Nanobody variants against a GCN5-like N-acetyltransferase

The target was a GCN5-like N-acetyltransferase, and the site was a surface of helices, strands and loops bearing both nonpolar and charged side chains. All structures were computer models, and all effects on binding were predicted from them rather than measured.

Target sequence: MDQLATTLVGELPPDFARWDELLALILSAFAYMDGVIDPPSSAHLLTPESLRRKAGQETGFLALENGRIVGCIFALEREKDFYVGKLAVEPGLQGRGIAGRLMQAVEDLARRHGKQALELQTRIELTANHAAFARLGFHETGRTAHEGHDRPTSITMRKVLS

Starting nanobody sequence: EVQLVESGGGVVQPGGSLRLSCAASGFTFSDYVMYWYRQAAGIERELIAAISEPDATLYVDSVKGRFTISRDNSENTMYLQMNSLRAEDTGLYYCARGMEDYLRDDYPRPSIWGQGTLVTVSS

In silico complex, binder last:
């Protein structure tokens, strides 16, 4: 079965209204982090309304399979780069290149806007994610800690665009 | 001009309950994620709970099931209901303002803090 032949990636349309479905995707994709990362994921603080507000401030891309939302990514434009967040792919569809296609959409956006790089943060415990981002061309540029932690909790990764 | 003022701390026996309040002023309260942190003597402040909307909350494992965070945006006030208190809950409790950080994945270090309210759990 060729799942990639039916998957479409595109920008969130201006009249998008499927906020409950999008939130459910994000929460299901991030559920594996529960009990693994500290502090807990900020995704638990999202609601359909706050996600709608996020989409008004950032550029979102969706992956659709037979009309169903199976992935998303959000990109925040900054002076010299884009910050990438909420990269989510439906559990069970990971490993099919959907995340890479979503990231490519952000890269294309960044190049159209004349930006030099993409940047993201990922939790230090999520070593599989570090490797996945490295395969997409990101490299570690720094480490940060949340308030109340005396050791790093996150790594910052950047991808320079040519 | 931005202020956060905690109240409701006190002395309570183990197993008891307290309700903390955090009154906010000088900013649009409903636009921000709000946090409760606590600090025991000689330890860094630790996040214990956060809230963005009434049903969008998170808790660290040490308080989950015992503490409840809530907010009333019409009163610019956040609350922490603390039940089944234990000796290790003793400390100074701070409210803190996040950013409009539901727009991002991270918790940036809060730049706006209250002065704290003391909770002592002792027999």
């Amino acid at each position: 079965m060729d799942q990639l032949a039916t998957t479409l990636v595109g920008e969130l349309p201006p009249d998008f209204a499927r906020w409950d479905e999008l939130l459910a995707l994000i929460l299901s994709a991030f559920a594996y982090m529960d009990g693994v990362i500290d502090p807990p994921s900020s995704a638990h603080l999202l609601t359909p309304e706050s996600l709608r507000r996020k989409a008004g401030q950032e550029t979102g891309f969706l992956a659709l399979e037979n009309g169903r939302i199976v992935g998303c990514i959000f990109a925040l434009e900054r002076e010299k780069d884009f910050y990438v967040g909420k990269l989510a792919v439906e559990p069970g569809l990971q490993g099919r290149g959907i995340a890479g296609r979503l990231m490519q959409a952000v890269e294309d956006l960044a190049r159209r806007h004349g930006k030099q790089a993409l940047e993201l943060q990922t939790r230090i415990e999520l070593t599989a994610n570090h490797a996945a981002f490295a395969r997409l061309g990101f490299h570690e540029t720094g480490r940060t800690a949340h308030e109340g932690h005396d050791r790093p909790t996150s790594i910052t990764m950047r991808k320079v665009l040519s | 001009e931005v202020q956060l003022v905690e109240s409701g701390g006190g002395v309570v026996q183990p197993g008891g309950s307290l309700r903390l309040s955090c009154a906010a002023s000088g900013f649009t309260f409903s636009d921000y994620v709000m946090y409760w942190y606590r600090q025991a003597a000689g330890i860094e402040r630790e996040l214990i709970a956060a809230i963005s909307e009434p049903d969008a909350t998170l808790y660290v494992d040490s308080v989950k099931g015992r503490f409840t965070i809530s907010r009333d945006n019409s009163e610019n006030t956040m609350y922490l209901q603390m039940n089944s208190l234990r000796a290790e809950d003793t400390g100074l409790y701070y409210c803190a303002r996040g950013m409009e950080d539901y727009l991002r994945d991270d918790y940036p270090r809060p730049s706006i803090w209250g002065q704290g309210t003391l909770v002592t759990v002792s027999s």

Residues are numbered sequentially along each chain, without an antibody numbering scheme. In the starting design, which served as the first lead, the binder's CDR2 loop lay against target Pro40, Leu45 and Thr47. CDR3 reached target residues including Ser42, Lys54 and Lys86, and the framework met target Glu147 and Gly148.

In trial 1, with Glu53Val and Tyr59Arg in CDR2, the binder was predicted to bind less tightly, and the starting design remained the lead. Binder Glu53 had rested against target Thr47, while Tyr59 had only grazed target Pro40. The variant could not be placed reliably on the target, and the effects of the two mutations could not be separated.

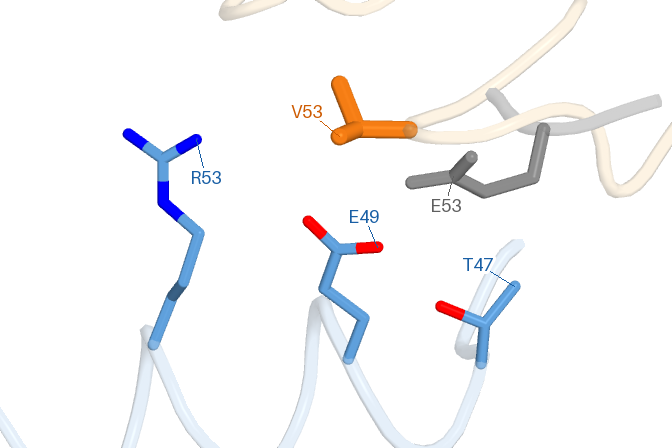
Glu53Val, with the old side chain in gray, the new one in orange, and target Thr47, Glu49 and Arg53 in blue. These views use one predicted model apiece and draw its polar contacts as dashes; the text follows the consensus of the predictions, so the two can differ.

Trial 2 modeled Pro54Phe in CDR2, which appeared to enhance binding. The proline had made no consistent contact, whereas the phenylalanine lay against target Thr47, Glu49, Ser50 and Arg53. Its ring probably covered the nonpolar portions of these polar side chains. Binder Asp106 also gained hydrogen bonds to target Ser42 and His146, although binder Ser52 lost its hydrogen bond to the target Leu45 backbone. This variant became the current lead.

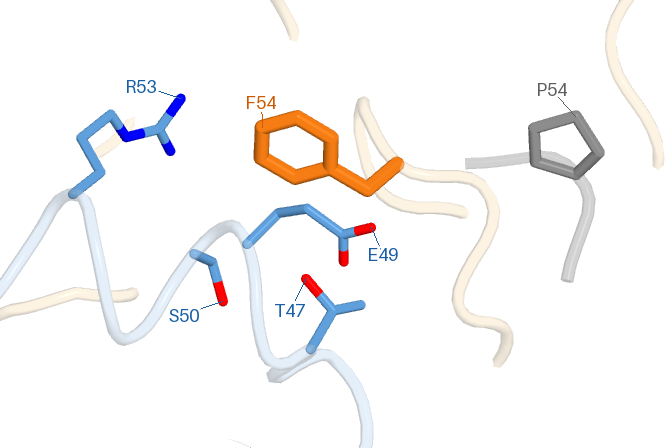
Pro54Phe beside target Thr47, Glu49, Ser50 and Arg53, with the old binder superimposed on the new pose.

In trial 3, the CDR2 variant carrying Ser52Val and Phe54Asn was predicted to be a far worse binder than the current lead and was dropped. Binder Ser52 had touched target Leu45, and Phe54 had covered the patch around target Ser50. Loss of the ring was a plausible cause, but the variant had no dependable pose, and the valine may also have contributed.

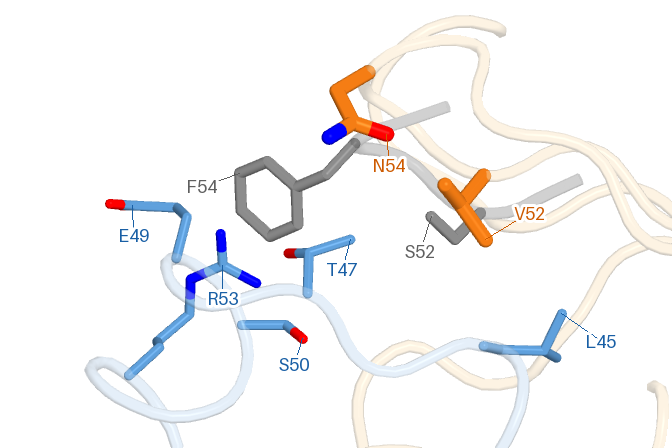
Phe54Asn and Ser52Val with target Leu45, Thr47, Glu49, Ser50 and Arg53.

Trial 4 examined Tyr107Gly and Pro110Val in CDR3. Predicted binding was greatly enhanced, and both were carried forward. Binder Tyr107 had spanned target Pro39 through Ser42 and His146, with a hydrogen bond to the Pro40 backbone, whereas the glycine only brushed the target. Binder Val110 sat against target Glu147, which the proline had scarcely reached. Binder Leu103 traded target Arg53 and Lys54 for Leu46 and Lys86, and binder Asp106 gained a hydrogen bond to target Ser41. Removing a bulky ring and a rigid proline may have let the loop settle differently, but neither mutation could be credited alone.

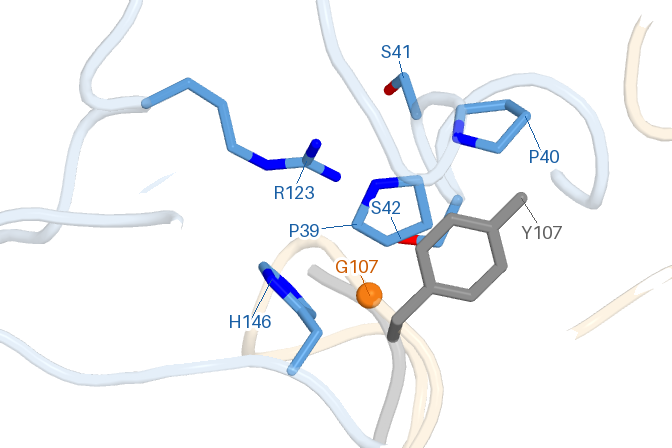
Tyr107Gly with target Pro39, Pro40, Ser41, Ser42, Arg123 and His146.

With Asp106Lys in CDR3, computed binding in trial 5 came out weaker than for the current lead, which was retained. The aspartate had formed a salt bridge with target Arg123 and hydrogen bonds with target Ser41, Ser42, Arg123 and His146. The lysine instead leaned on target Gln121. A positive charge was presumably ill suited to a position beside an arginine.

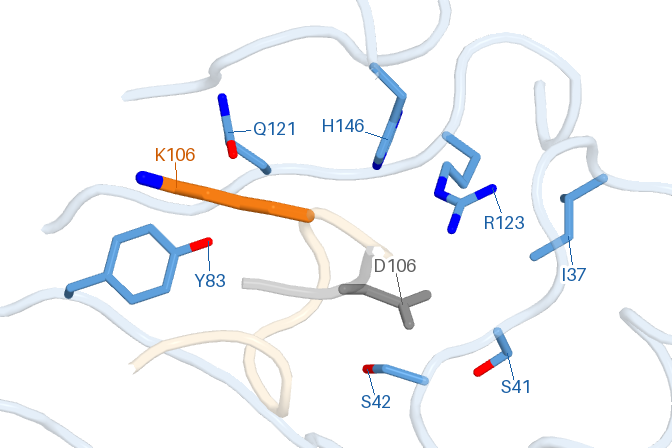
Asp106Lys with target Ser41, Ser42, Gln121, Arg123 and His146.

In trial 6, with Tyr59Trp in CDR2 and Tyr102Ala in CDR3, the binder was predicted to bind far less tightly, and neither mutation was kept. Neither ring at position 59 made lasting contact with the target. Binder Tyr102 had rested on target Leu45, whereas the alanine merely grazed target Leu76, and binder Leu103 lost contact with target Leu46. This pointed to the truncation at 102, although the trial did not isolate it.

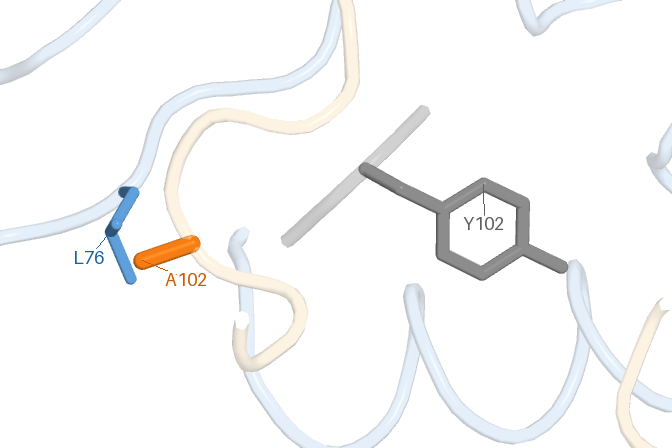
Tyr102Ala near target Leu76, with the old binder superimposed on the new pose.

Trial 7 modeled Glu53Gly in CDR2, which appeared to impair binding severely and was discarded. In the current lead, binder Glu53 formed a salt bridge with target Arg53, while the glycine had no stable partner. Binder Ser52 and Tyr102 both left target Leu45. A new salt bridge from binder Asp31 to target Arg53 apparently did not compensate, perhaps because the glycine also loosened CDR2.

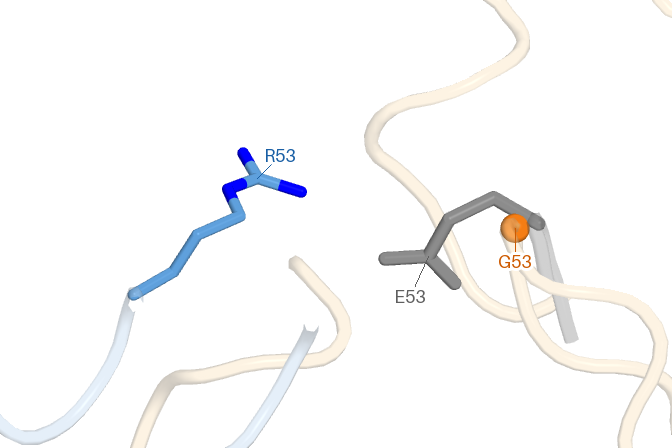
Glu53Gly with target Arg53.

In trial 8, the variant with Ala56Tyr in CDR2 and Asp106Tyr in CDR3 was predicted to be a much worse binder than the current lead and was set aside. Binder Ala56 had sat against target Leu45, and Asp106 had held the polar network around target Arg123. Crowding at either position or loss of the charge could have been responsible, but no trustworthy pose was obtained.

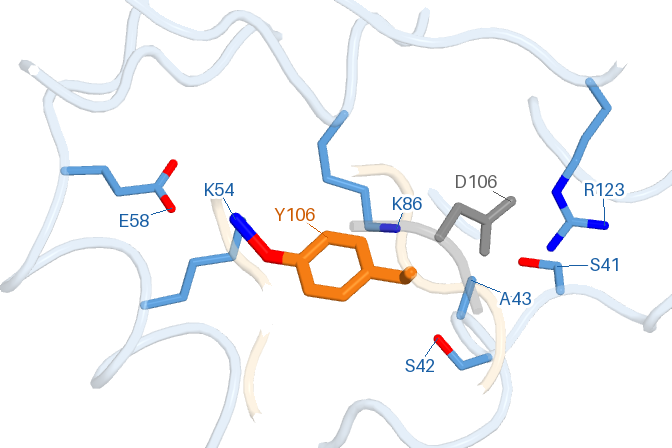
Asp106Tyr with target Ser41, Ser42, Lys54, Lys86 and Arg123.

Trial 9 examined Asp106Gly in CDR3. Predicted binding was diminished, so the current lead stood. The glycine only skimmed target Tyr83 and Gln121, without the aspartate's salt bridge and hydrogen bonds. Because removing the side chain was unfavorable, as reversing its charge had been, the carboxylate itself seemed to matter.

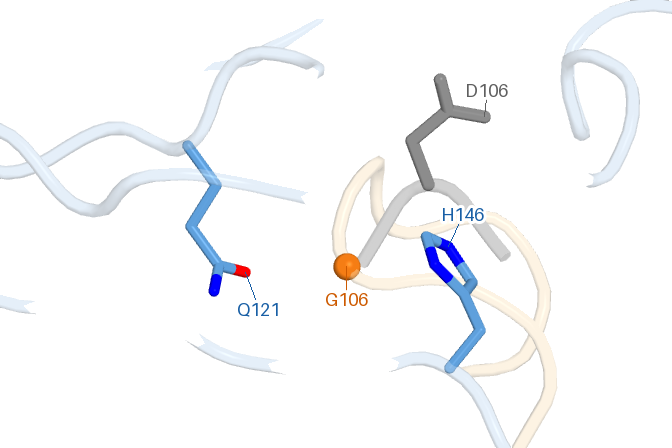
Asp106Gly near target Gln121 and His146, with the old binder superimposed on the new pose.

With Arg104Tyr in CDR3, computed binding in trial 10 came out weaker than for the current lead, and the arginine was kept. It had lain along target Leu76 and Tyr83. The tyrosine stayed on target Tyr83 and formed a hydrogen bond to target Arg78, but no longer met Leu76, and binder Leu103 lost its backbone hydrogen bond to target Lys86. A stiff ring may have followed this surface less well than a long, flexible chain.

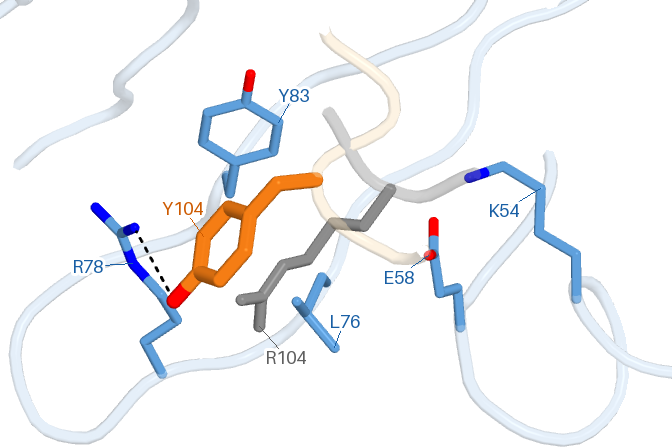
Arg104Tyr with target Lys54, Glu58, Leu76, Arg78 and Tyr83.

In trial 11, with Arg104Pro, the binder was predicted to bind far less tightly, leaving the current lead unchanged. The proline touched target Tyr83 but not Leu76. Neighboring binder Tyr102 lost target Leu45, and Leu103 lost target Leu46 and Lys86. Proline is short and restricts the backbone, which may have disturbed this whole stretch of CDR3.

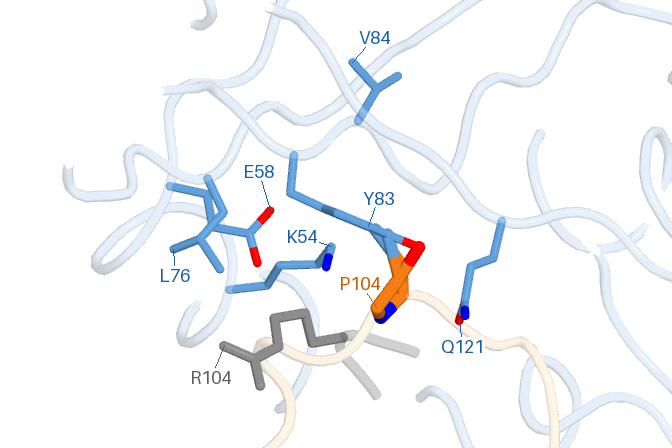
Arg104Pro with target Leu76, Tyr83, Val84 and Gln121.

Trial 12 modeled Pro108Met in CDR3, which appeared to enhance binding and was incorporated into the current lead. The proline had contacted target Pro39, whereas the methionine reached target Ser42 and Leu45, a surface that its pliable, nonpolar chain probably suited. Binder Arg104 gained a backbone hydrogen bond to target Ser42, though it left target Leu76 and approached the similarly charged target Arg78.

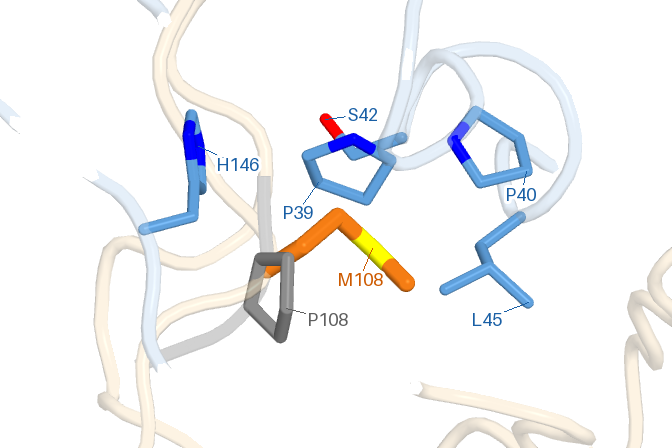
Pro108Met with target Pro39, Pro40, Ser42, Leu45 and His146.

In trial 13, the CDR3 variant Arg104Ile was predicted to be a far worse binder than the current lead and was not retained. The arginine had rested on target Tyr83 and formed hydrogen bonds to target Gln121 and, through its backbone, Ser42. The isoleucine made only glancing contacts, and binder Tyr102, Leu103 and Gly107 lost backbone hydrogen bonds to the target. As with tyrosine and proline, the branched side chain may have lacked arginine's combination of reach and flexibility.

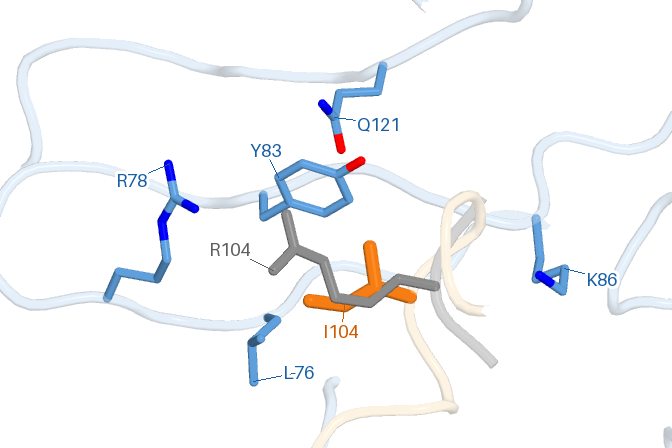
Arg104Ile with target Leu76, Arg78, Tyr83, Lys86 and Gln121.

Trial 14 examined Val110Ile in CDR3. Predicted binding was enhanced, and the variant became the current lead. Local contacts did not explain this, since the isoleucine touched target Glu147 less than the valine had. The effect may have been indirect, as binder Ser52 regained target Leu45 and binder Leu103 shifted from target Leu46 and Lys86 to Ser50 and Arg53.

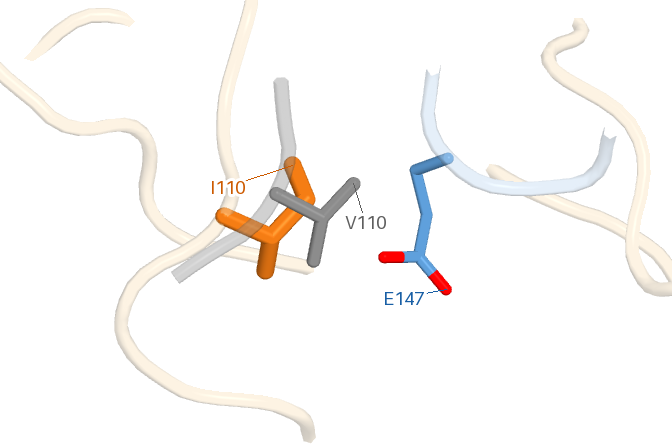
Val110Ile with target Glu147.

With Tyr102Val in CDR3, computed binding in trial 15 came out far weaker than for the current lead, and the mutation was dropped. The tyrosine had rested on target Leu45, while the valine made no consistent contact, and binder Leu103 lost target Ser50 and Arg53. Like alanine, valine was probably too short to stand in for the ring.

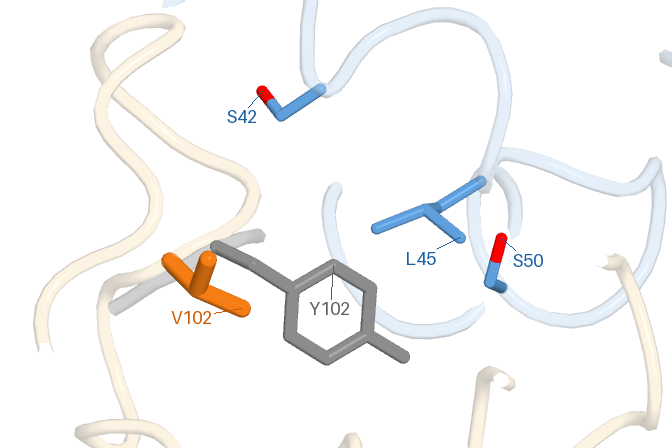
Tyr102Val with target Ser42, Leu45 and Ser50.

In trial 16, with Leu58Tyr in CDR2, the binder was predicted to bind far less tightly than the current lead, and the leucine was kept. It had nestled against target Pro40, His44 and Leu45, whereas the tyrosine missed Leu45. Binder Ser52, Val60 and Tyr37 also lost target Leu45, Pro40 and Glu147, respectively. The larger ring probably fitted this patch poorly and shifted the binder.

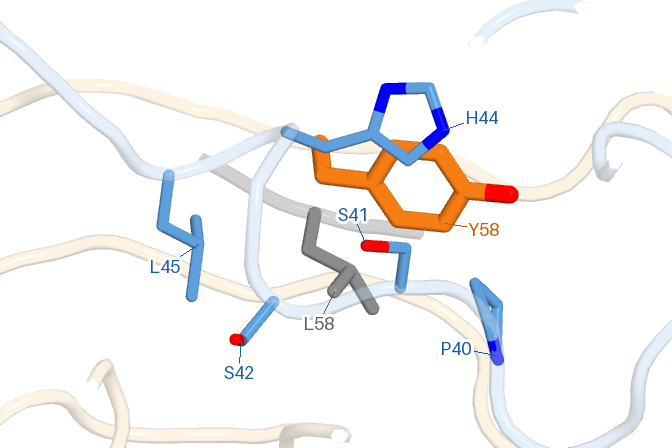
Leu58Tyr with target Pro40, Ser41, Ser42, His44 and Leu45.

The best design overall was that of trial 14, which differed from the start by Pro54Phe, Tyr107Gly, Pro108Met and Pro110Ile. It was predicted to bind far better than the starting design, with a confidently modeled interface.

Final nanobody sequence: EVQLVESGGGVVQPGGSLRLSCAASGFTFSDYVMYWYRQAAGIERELIAAISEFDATLYVDSVKGRFTISRDNSENTMYLQMNSLRAEDTGLYYCARGMEDYLRDDGMRISIWGQGTLVTVSS

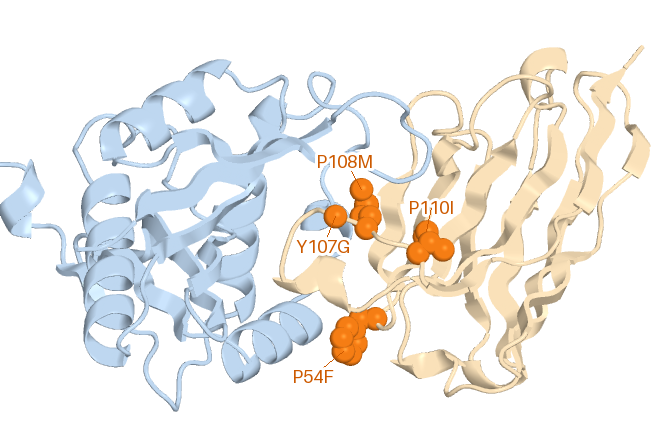
The final complex, with the target in pale blue, the binder in pale orange, and the side chains that differ from the start as orange spheres.

The predictions favored a binder that surrounded target Leu45 with small residues at 52 and 56, a leucine at 58 and a tyrosine at 102. They also favored an aromatic ring at binder position 54 against the helix around target Ser50, and acidic side chains at 53 and 106 to pair with target Arg53 and Arg123. CDR3 fared best with a long, flexible arginine at 104, methionine at 108 and isoleucine at 110, alongside a glycine at 107 that was never tested alone. The predictions argued against removing either acid, shortening the side chain at 102, enlarging binder Leu58 to tyrosine, or placing a rigid or branched residue at 104.